Researcher: The target is a DUF2007 domain-containing protein from the Chryseobacterium group: MELITLRIFNTEIEAEMLKIFLETNGVEAFVFGNILANTYNLFNTTSGGVQLKVSENDFEKANELMTEFYNKDNQ

The starting binder is a nanobody: QLQLVESGGGLVQAGGSLRLSCTASGSTDIMGWFRQGPGKEREFVAYIWWDDGSTYYADSVKGRFTISRDNAKNTLYLQMNSLKSEDTAVYYCAAVALSDRRRFVWGKGTRVTVSS

The predicted pose of the binder on its target:
Amino acid sequence: MELITLRIFNTEIEAEMLKIFLETNGVEAFVFGNILANTYNLFNTTSGGVQLKVSENDFEKANELMTEFYNKDNQ
Amino acid sequence: QLQLVESGGGLVQAGGSLRLSCTASGSTDIMGWFRQGPGKEREFVAYIWWDDGSTYYADSVKGRFTISRDNAKNTLYLQMNSLKSEDTAVYYCAAVALSDRRRFVWGKGTRVTVSS
């Protein structure tokens, strides 16, 4: 199972909030990196921040849910 | 089931202040505010850990907005000072429950309009 990055965040809690929203709607998600890891892991820049990842099999549904999370006014 | 009821939105002049409230119908572990301005994505504003009161703010509101809680009333507040036209948005209360079943819940939103 390959994990694909859905979205990158500045803070762990923002990532956790979307993760829990996805889980509430039946999509499992995984948080990688955090504020402390980014601060202390200056030589590992591949993460680019706090990453939220989903399986490739869930990616389309996760994108739909993420759009709902960030765009309530979008019909 | 956990429900959130926001209040306090309205029309305010730039430089003014407004206080938003959000009452939860049950226990929460994190509460916070998001907002969605015209033509924009809903963006994070602030959150507070219900147990210890630890807070975090988006850079765009630091120093102007204060998130707080009243445990006895199960109510979250957002004190918004030095309001700018860029703060015009629908403000959404959000809550996270972490106990038996992890859940995220949105409020219905309250509209804030900042006029120049």

Where do they meet?

Modeller: Mainly on the target's helical stretches from Ile13 to Thr24 and Glu68 to Tyr70, where hydrophobic Ile13, Met17, Ile20, Phe21 and Phe69 lie alongside acidic Glu16. Numbering is sequential along each chain, not by an antibody scheme. No binder here has been made or tested; all structures and outcomes are predictions. Each round mutates the best design so far, the template.

Researcher: Would Tyr56 to Phe, just past CDR2, hurt the binder's grip?

Modeller: No, predicted binding holds about steady. Tyrosine grazes target Thr11, while phenylalanine, lacking the hydroxyl, rests against Thr11 and Ile13. That brings no clear benefit, so the template stays.

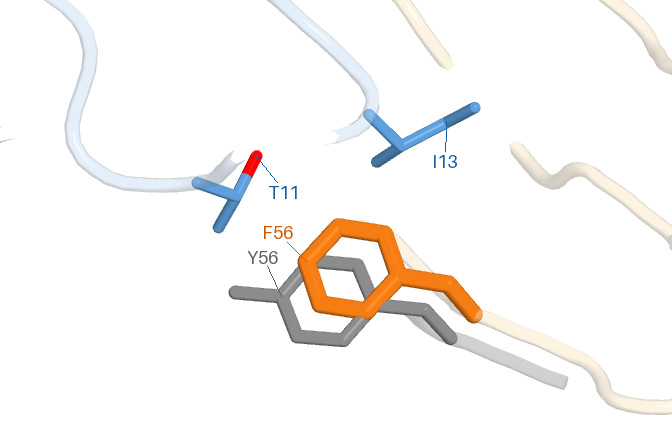
Tyr56 to Phe near target Thr11 and Ile13, with the old side chain gray, the new one orange and target residues blue. The close-ups each come from a single predicted structure, whose polar contacts are dashed; the text counts only contacts that most of the models share.

Researcher: How do Arg102 to Val and Phe104 to Leu, in CDR3, alter recognition?

Modeller: Predicted recognition worsens greatly. In the template, Arg102 forms a salt bridge with target Glu16 and leans on Ile20. Phe104 covers target Ile20, Phe21 and Phe69, and its backbone hydrogen-bonds to Thr24. The variant has no reliable pose, and either mutation could be responsible.

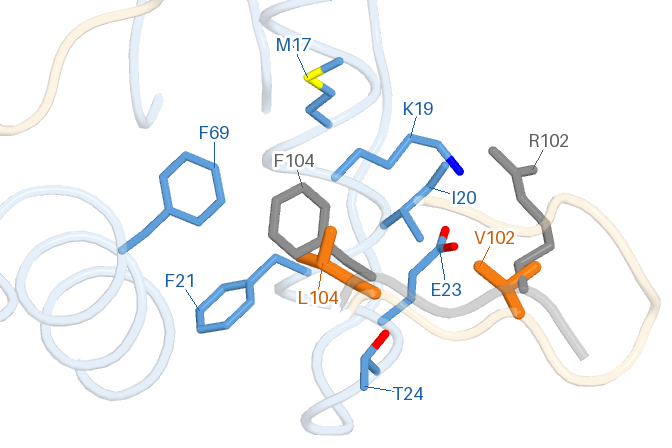
Arg102 to Val and Phe104 to Leu, overlaid on the template's pose near target Ile20, Phe21 and Phe69.

Researcher: If Phe104 to Pro were the only difference, would binding remain the same?

Modeller: No, it is predicted to fall sharply, with no trustworthy placement on the target. Proline has neither an aromatic ring nor a backbone NH, so it probably sacrifices the hydrophobic packing and may disturb the bond to target Thr24.

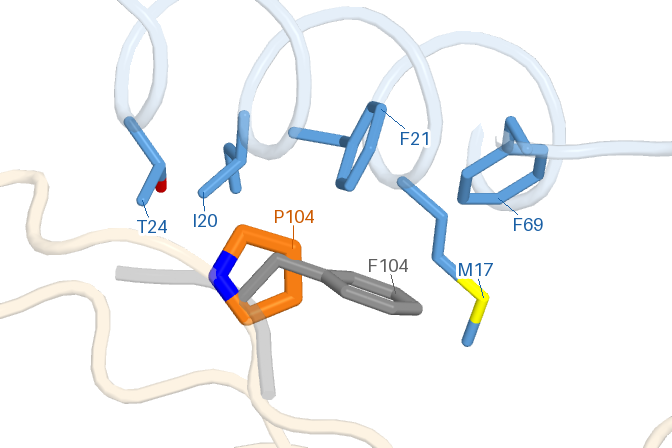
Phe104 to Pro, overlaid on the template's pose near target Ile20, Phe21, Thr24 and Phe69.

Researcher: Do Tyr56 to Arg, Arg102 to Tyr and Phe104 to Val weaken the interaction?

Modeller: Yes, the modelled interaction weakens greatly, and no dependable pose emerges. Tyrosine cannot form the salt bridge to target Glu16, and valine is probably too small to replace the ring, though the three effects cannot be separated.

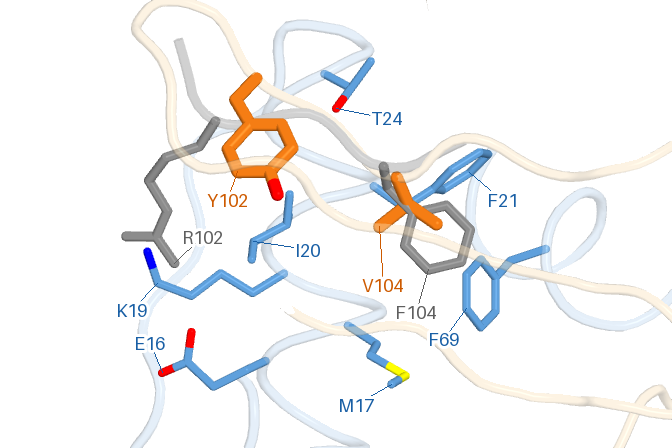
Arg102 to Tyr and Phe104 to Val, overlaid on the template's pose near target Glu16, Ile20 and Phe69.

Researcher: Would Trp49 to Arg, Asp51 to Ser and Tyr56 to Leu, around CDR2, hurt the grip?

Modeller: No, the predicted grip improves, and all three enter the template. Trp49 has no stable contact, whereas Arg49 forms a salt bridge with target Glu16, a plausible source of the gain. Leu56 settles against target Thr11, and position 51 stays out of contact. Elsewhere, binder Arg103 meets target Thr24, while Arg102 leaves target Ile20 and the similarly charged Lys19.

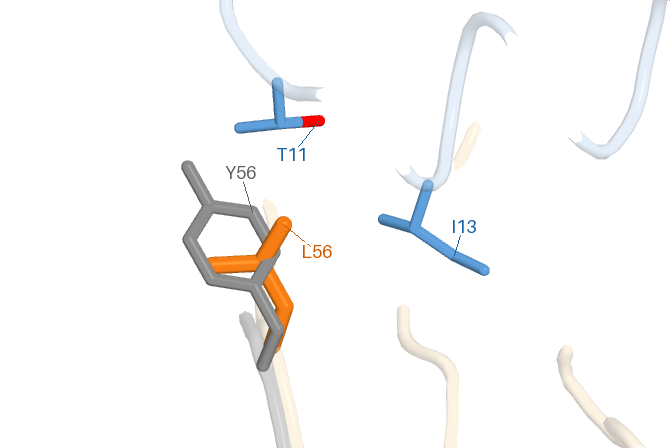
Tyr56 to Leu near target Thr11 and Ile13.

Researcher: How do Ile30 to Thr in CDR1, Arg49 to Ser and Arg103 to Lys alter recognition?

Modeller: Computed recognition worsens. Lys103 keeps the contact with target Thr24, but polar Thr30 loses the packing on target Ile13. Short, neutral Ser49 gives up the bridge to target Glu16, and Arg102's bridge goes too. Those losses probably explain the decline.

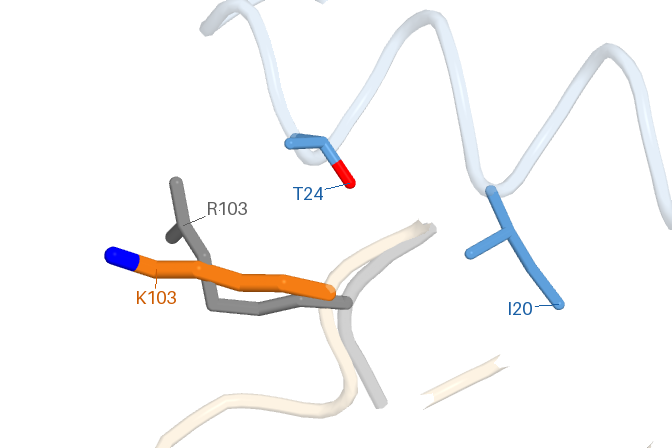
Arg103 to Lys near target Ile20 and Thr24.

Researcher: If Arg49 to Leu, Leu56 to Val and Phe104 to Ile were the only differences, would binding remain the same?

Modeller: No, predicted binding drops steeply, and the binder cannot be placed with confidence. Leu49 has no charge to offer target Glu16, and the branched Val56 and Ile104 may fit poorly where their predecessors meet target Thr11 and the hydrophobic patch.

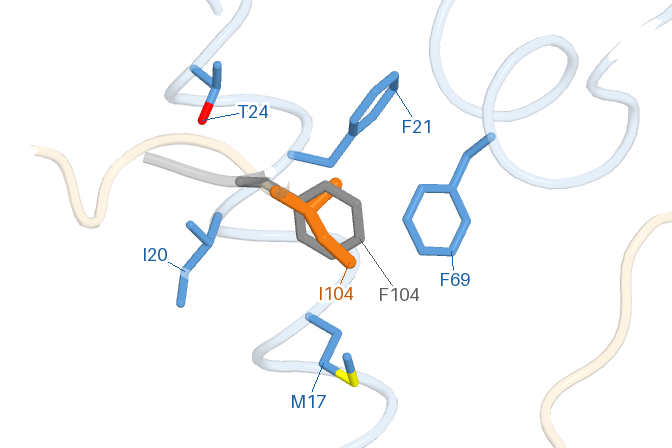
Phe104 to Ile, overlaid on the template's pose near target Met17, Ile20, Phe21 and Phe69.

Researcher: Does Arg103 to Tyr weaken the interaction?

Modeller: No, the modelled interaction tightens, and Tyr103 joins the template. Both residues lie against target Thr24, but a flat ring may offer a firmer surface than a flexible charged chain. Binder Ile30 also gains contact with target Met17, and Arg102 returns to target Ile20.

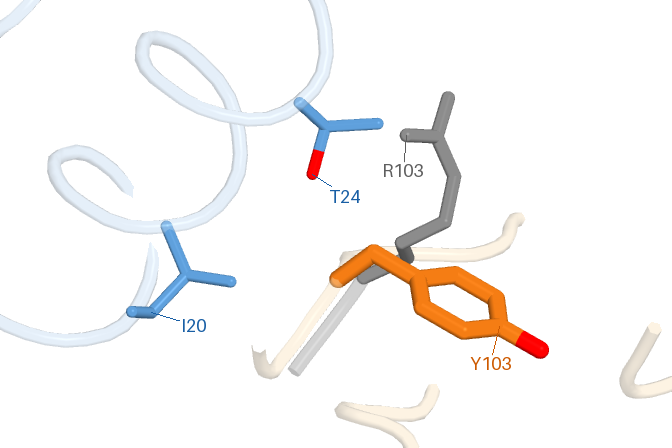
Arg103 to Tyr near target Ile20 and Thr24.

Researcher: Would Arg102 to Ser with Tyr103 to Arg hurt the grip?

Modeller: Yes, predicted binding is much weaker. Ser102 makes a backbone hydrogen bond to target Thr24, apparently poor compensation for arginine's contacts with Glu16 and Ile20. Arg103 only brushes Thr24, and binder Ile30 leaves target Met17.

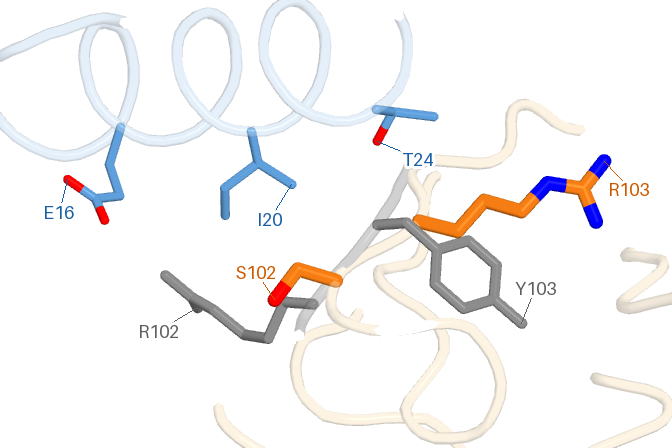
Arg102 to Ser and Tyr103 to Arg near target Glu16, Ile20 and Thr24.

Researcher: How do Thr28 to Val in CDR1 and Ser99 to Gly in CDR3 alter recognition?

Modeller: Predicted recognition improves, and the template takes both. Neither position touches the target consistently before or after, so the contacts do not explain the gain.

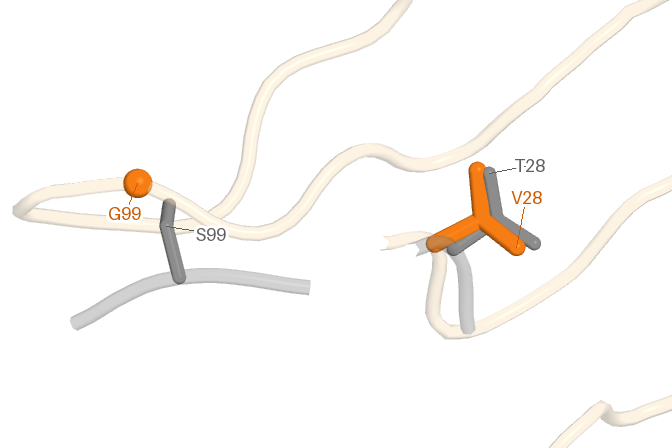
Thr28 to Val and Ser99 to Gly, with no target residue close enough to draw.

Researcher: With only Leu56 to Tyr and Arg102 to Ser, would binding remain the same?

Modeller: No, it is expected to decrease. Position 56 trades target Thr11 for Ile13, while Ser102 loses the bridge to target Glu16 and scarcely reaches Ile20. Binder Gln36 gains hydrogen bonds to target Asn71, but losing the arginine seems to matter more.

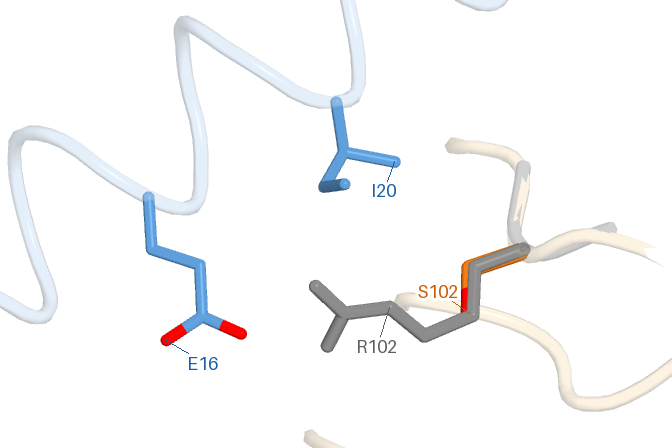
Arg102 to Ser near target Glu16 and Ile20.

Researcher: Do Leu56 to Tyr and Phe104 to Met weaken the interaction?

Modeller: Yes, greatly, in the prediction. Tyr56 again moves to target Ile13. Met104 touches target Met17 and Phe69 but gives up Ile20, Phe21 and the bond to Thr24, and binder Arg42 loses its hydrogen bond to Phe69's backbone. Hydrophobicity alone seems insufficient at 104.

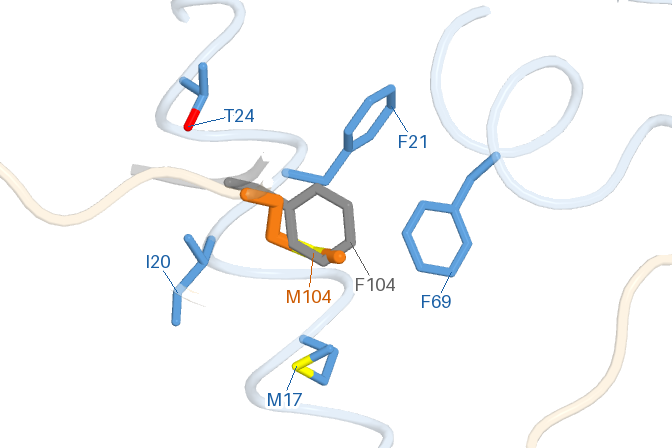
Phe104 to Met near target Met17, Ile20, Phe21 and Phe69.

Researcher: Would Asp29 to His, Ile30 to Asp and Arg102 to Trp hurt the grip?

Modeller: Yes, computed binding weakens severely. His29 removes a negative charge near target Glu16, but Asp30 abandons target Ile13, and Trp102 only skims target Ile20 and Thr24. The bridges to Glu16 from both 102 and 49 disappear, probably outweighing any relief from repulsion.

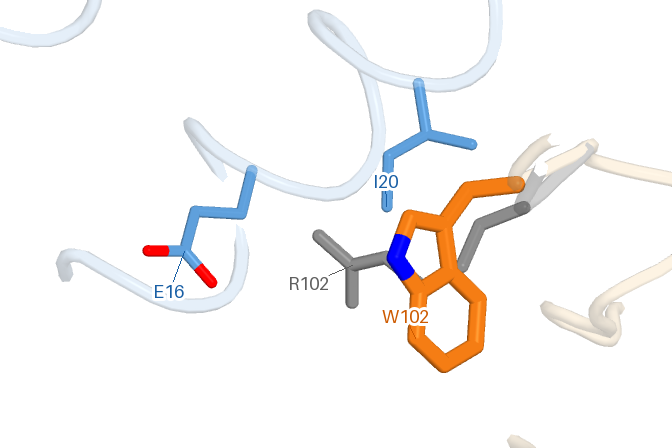
Arg102 to Trp near target Glu16 and Ile20.

Researcher: How do Ile30 to Gly, Ala97 to Asp and Tyr103 to Arg alter recognition?

Modeller: Modelled recognition worsens, and the binder shifts. Gly30 has no side chain for target Ile13, Arg103 only grazes target Ile20 and Thr24, and position 97 in CDR3 remains out of contact. Arg49 and Val96 lose target Glu16 and Ile20 respectively, while Arg102 gains a bridge to target Glu23 but approaches positive Lys19.

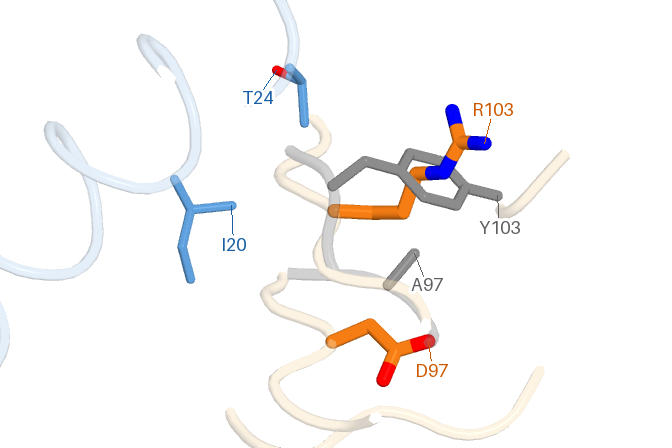
Tyr103 to Arg and Ala97 to Asp with target Ile20 and Thr24.

Researcher: If Asp29 to Arg and Arg49 to Lys were the only differences, would binding remain the same?

Modeller: No, predicted binding falls sharply. Asp29's repulsion from target Glu16 goes, but so does Arg49's bridge, and neither new residue makes a lasting contact. Arg102 again approaches target Glu23 and Lys19. Lysine may lack the reach and hydrogen-bonding geometry of arginine.

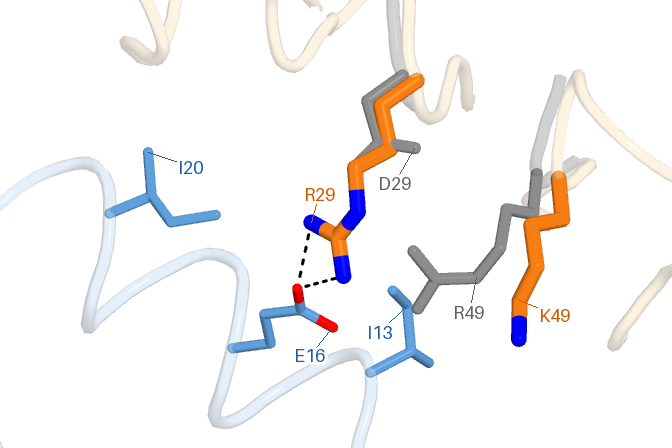
Arg49 to Lys and Asp29 to Arg with target Ile13, Glu16 and Ile20.

Researcher: Do Asp29 to Glu, Leu56 to Tyr and Tyr103 to Ser weaken the interaction?

Modeller: Yes, the computed interaction is far weaker. Glu29 sits clear of target Glu16, and binder Glu41 gains a bridge to target Arg7. However, Tyr56 swaps target Thr11 for Ile13, which Ile30 releases, and small Ser103 hardly reaches target Thr24. The lost packing may dominate.

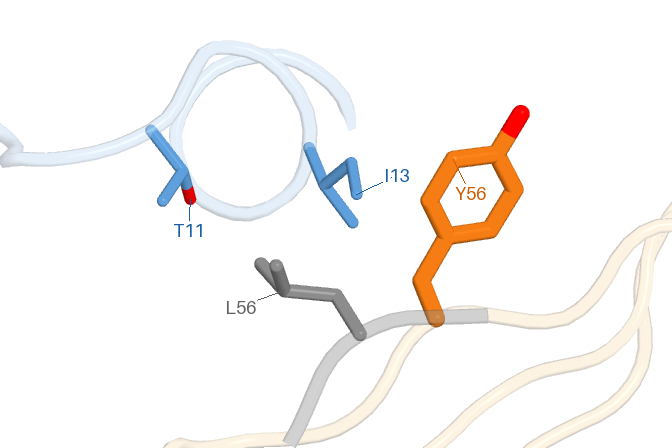
Leu56 to Tyr near target Thr11 and Ile13.

Researcher: Would Ile30 to Val, Val96 to Pro and Phe104 to Tyr hurt the grip?

Modeller: Yes, the predicted grip is much weaker, with no credible pose. All three positions normally meet the target's hydrophobic face. Valine shortens the reach to Ile13, proline may distort CDR3 beside Ile20, and tyrosine may bury a hydroxyl, but none is isolated here.

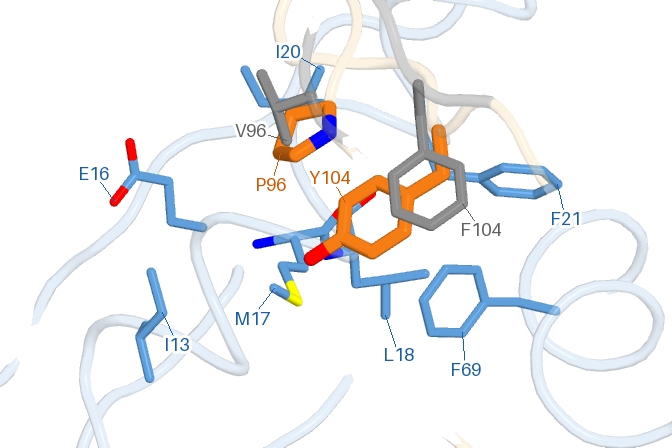
Phe104 to Tyr and Val96 to Pro, overlaid on the template's pose near target Met17, Ile20, Phe21 and Phe69.

Researcher: How do Asp29 to Glu, Asp52 to Gly and Tyr103 to Arg alter recognition?

Modeller: Predicted recognition worsens. Glu29 keeps a negative charge near target Glu16, position 52 in CDR2 remains uninvolved, and Arg103 still meets target Thr24. Binder Ile30 loses target Ile13, which may contribute along with the missing ring.

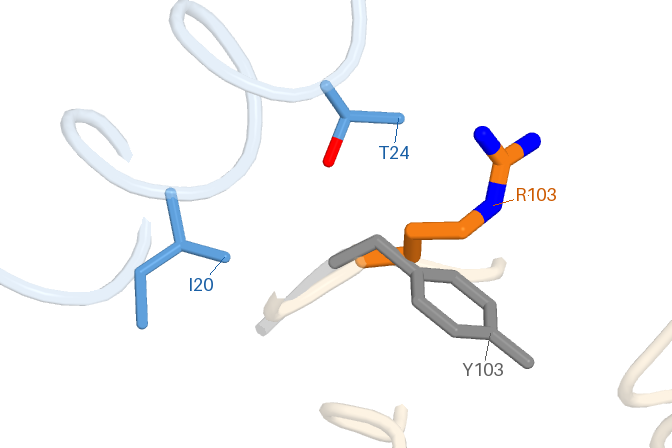
Tyr103 to Arg near target Ile20 and Thr24.

Researcher: With Leu56 to Tyr, Arg102 to Ser and Tyr103 to Arg, would binding remain the same?

Modeller: No, it is predicted to decrease greatly. Positions 56 and 103 keep target Thr11 and Thr24, but Ser102 loses the bridge to target Glu16 and most contact with Ile20. The drop exceeds that of the first two mutations alone, again favoring tyrosine at 103.

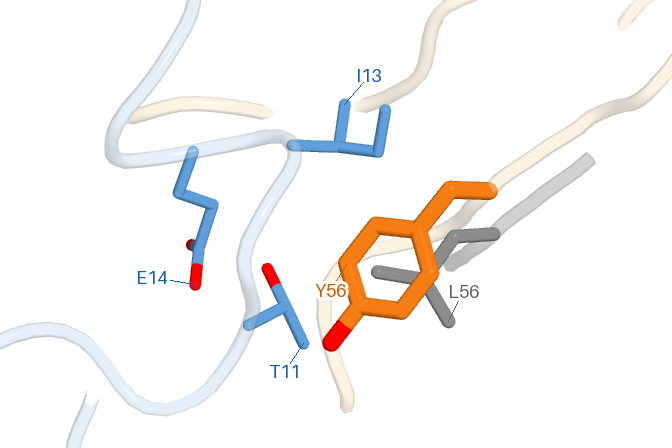
Leu56 to Tyr near target Thr11, Ile13 and Glu14.

Researcher: Which design is best overall?

Modeller: The template carrying Thr28 to Val, Trp49 to Arg, Asp51 to Ser, Tyr56 to Leu, Ser99 to Gly and Arg103 to Tyr: QLQLVESGGGLVQAGGSLRLSCTASGSVDIMGWFRQGPGKEREFVAYIRWSDGSTLYADSVKGRFTISRDNAKNTLYLQMNSLKSEDTAVYYCAAVALGDRRYFVWGKGTRVTVSS

It is predicted to bind far better than the start, with a confidently modelled interface.

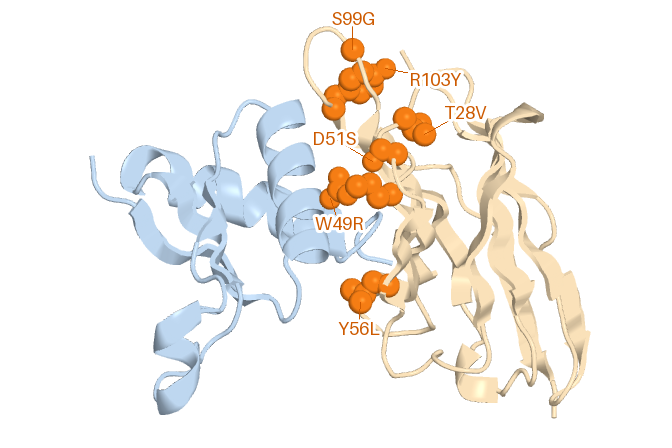
The final complex, with the target pale blue, the binder pale orange and side chains that differ from the start as orange spheres.

Researcher: What does this target want from a binder?

Modeller: The predictions favor covering its hydrophobic face while pairing with its Glu16. That means phenylalanine at 104 against target Ile20, Phe21 and Phe69, arginines at 49 and 102 for Glu16, tyrosine at 103 on target Thr24, and isoleucine at 30 on target Ile13. Binder Phe34, Tyr47, Val96 and Trp106 extend the packing, and Arg42 hydrogen-bonds to the target backbone from Glu68 to Tyr70. Binder Val28, Ser51, Leu56 and Gly99 are favored only as parts of combinations.

The predictions disfavor every variant that replaces Phe104, Arg102, Arg49 or Ile30, although among these only proline at 104 is assessed alone. They also argue against assuming that similar chemistry will do: neither lysine at 49 nor methionine at 104 reproduces the contacts of the residue it replaces.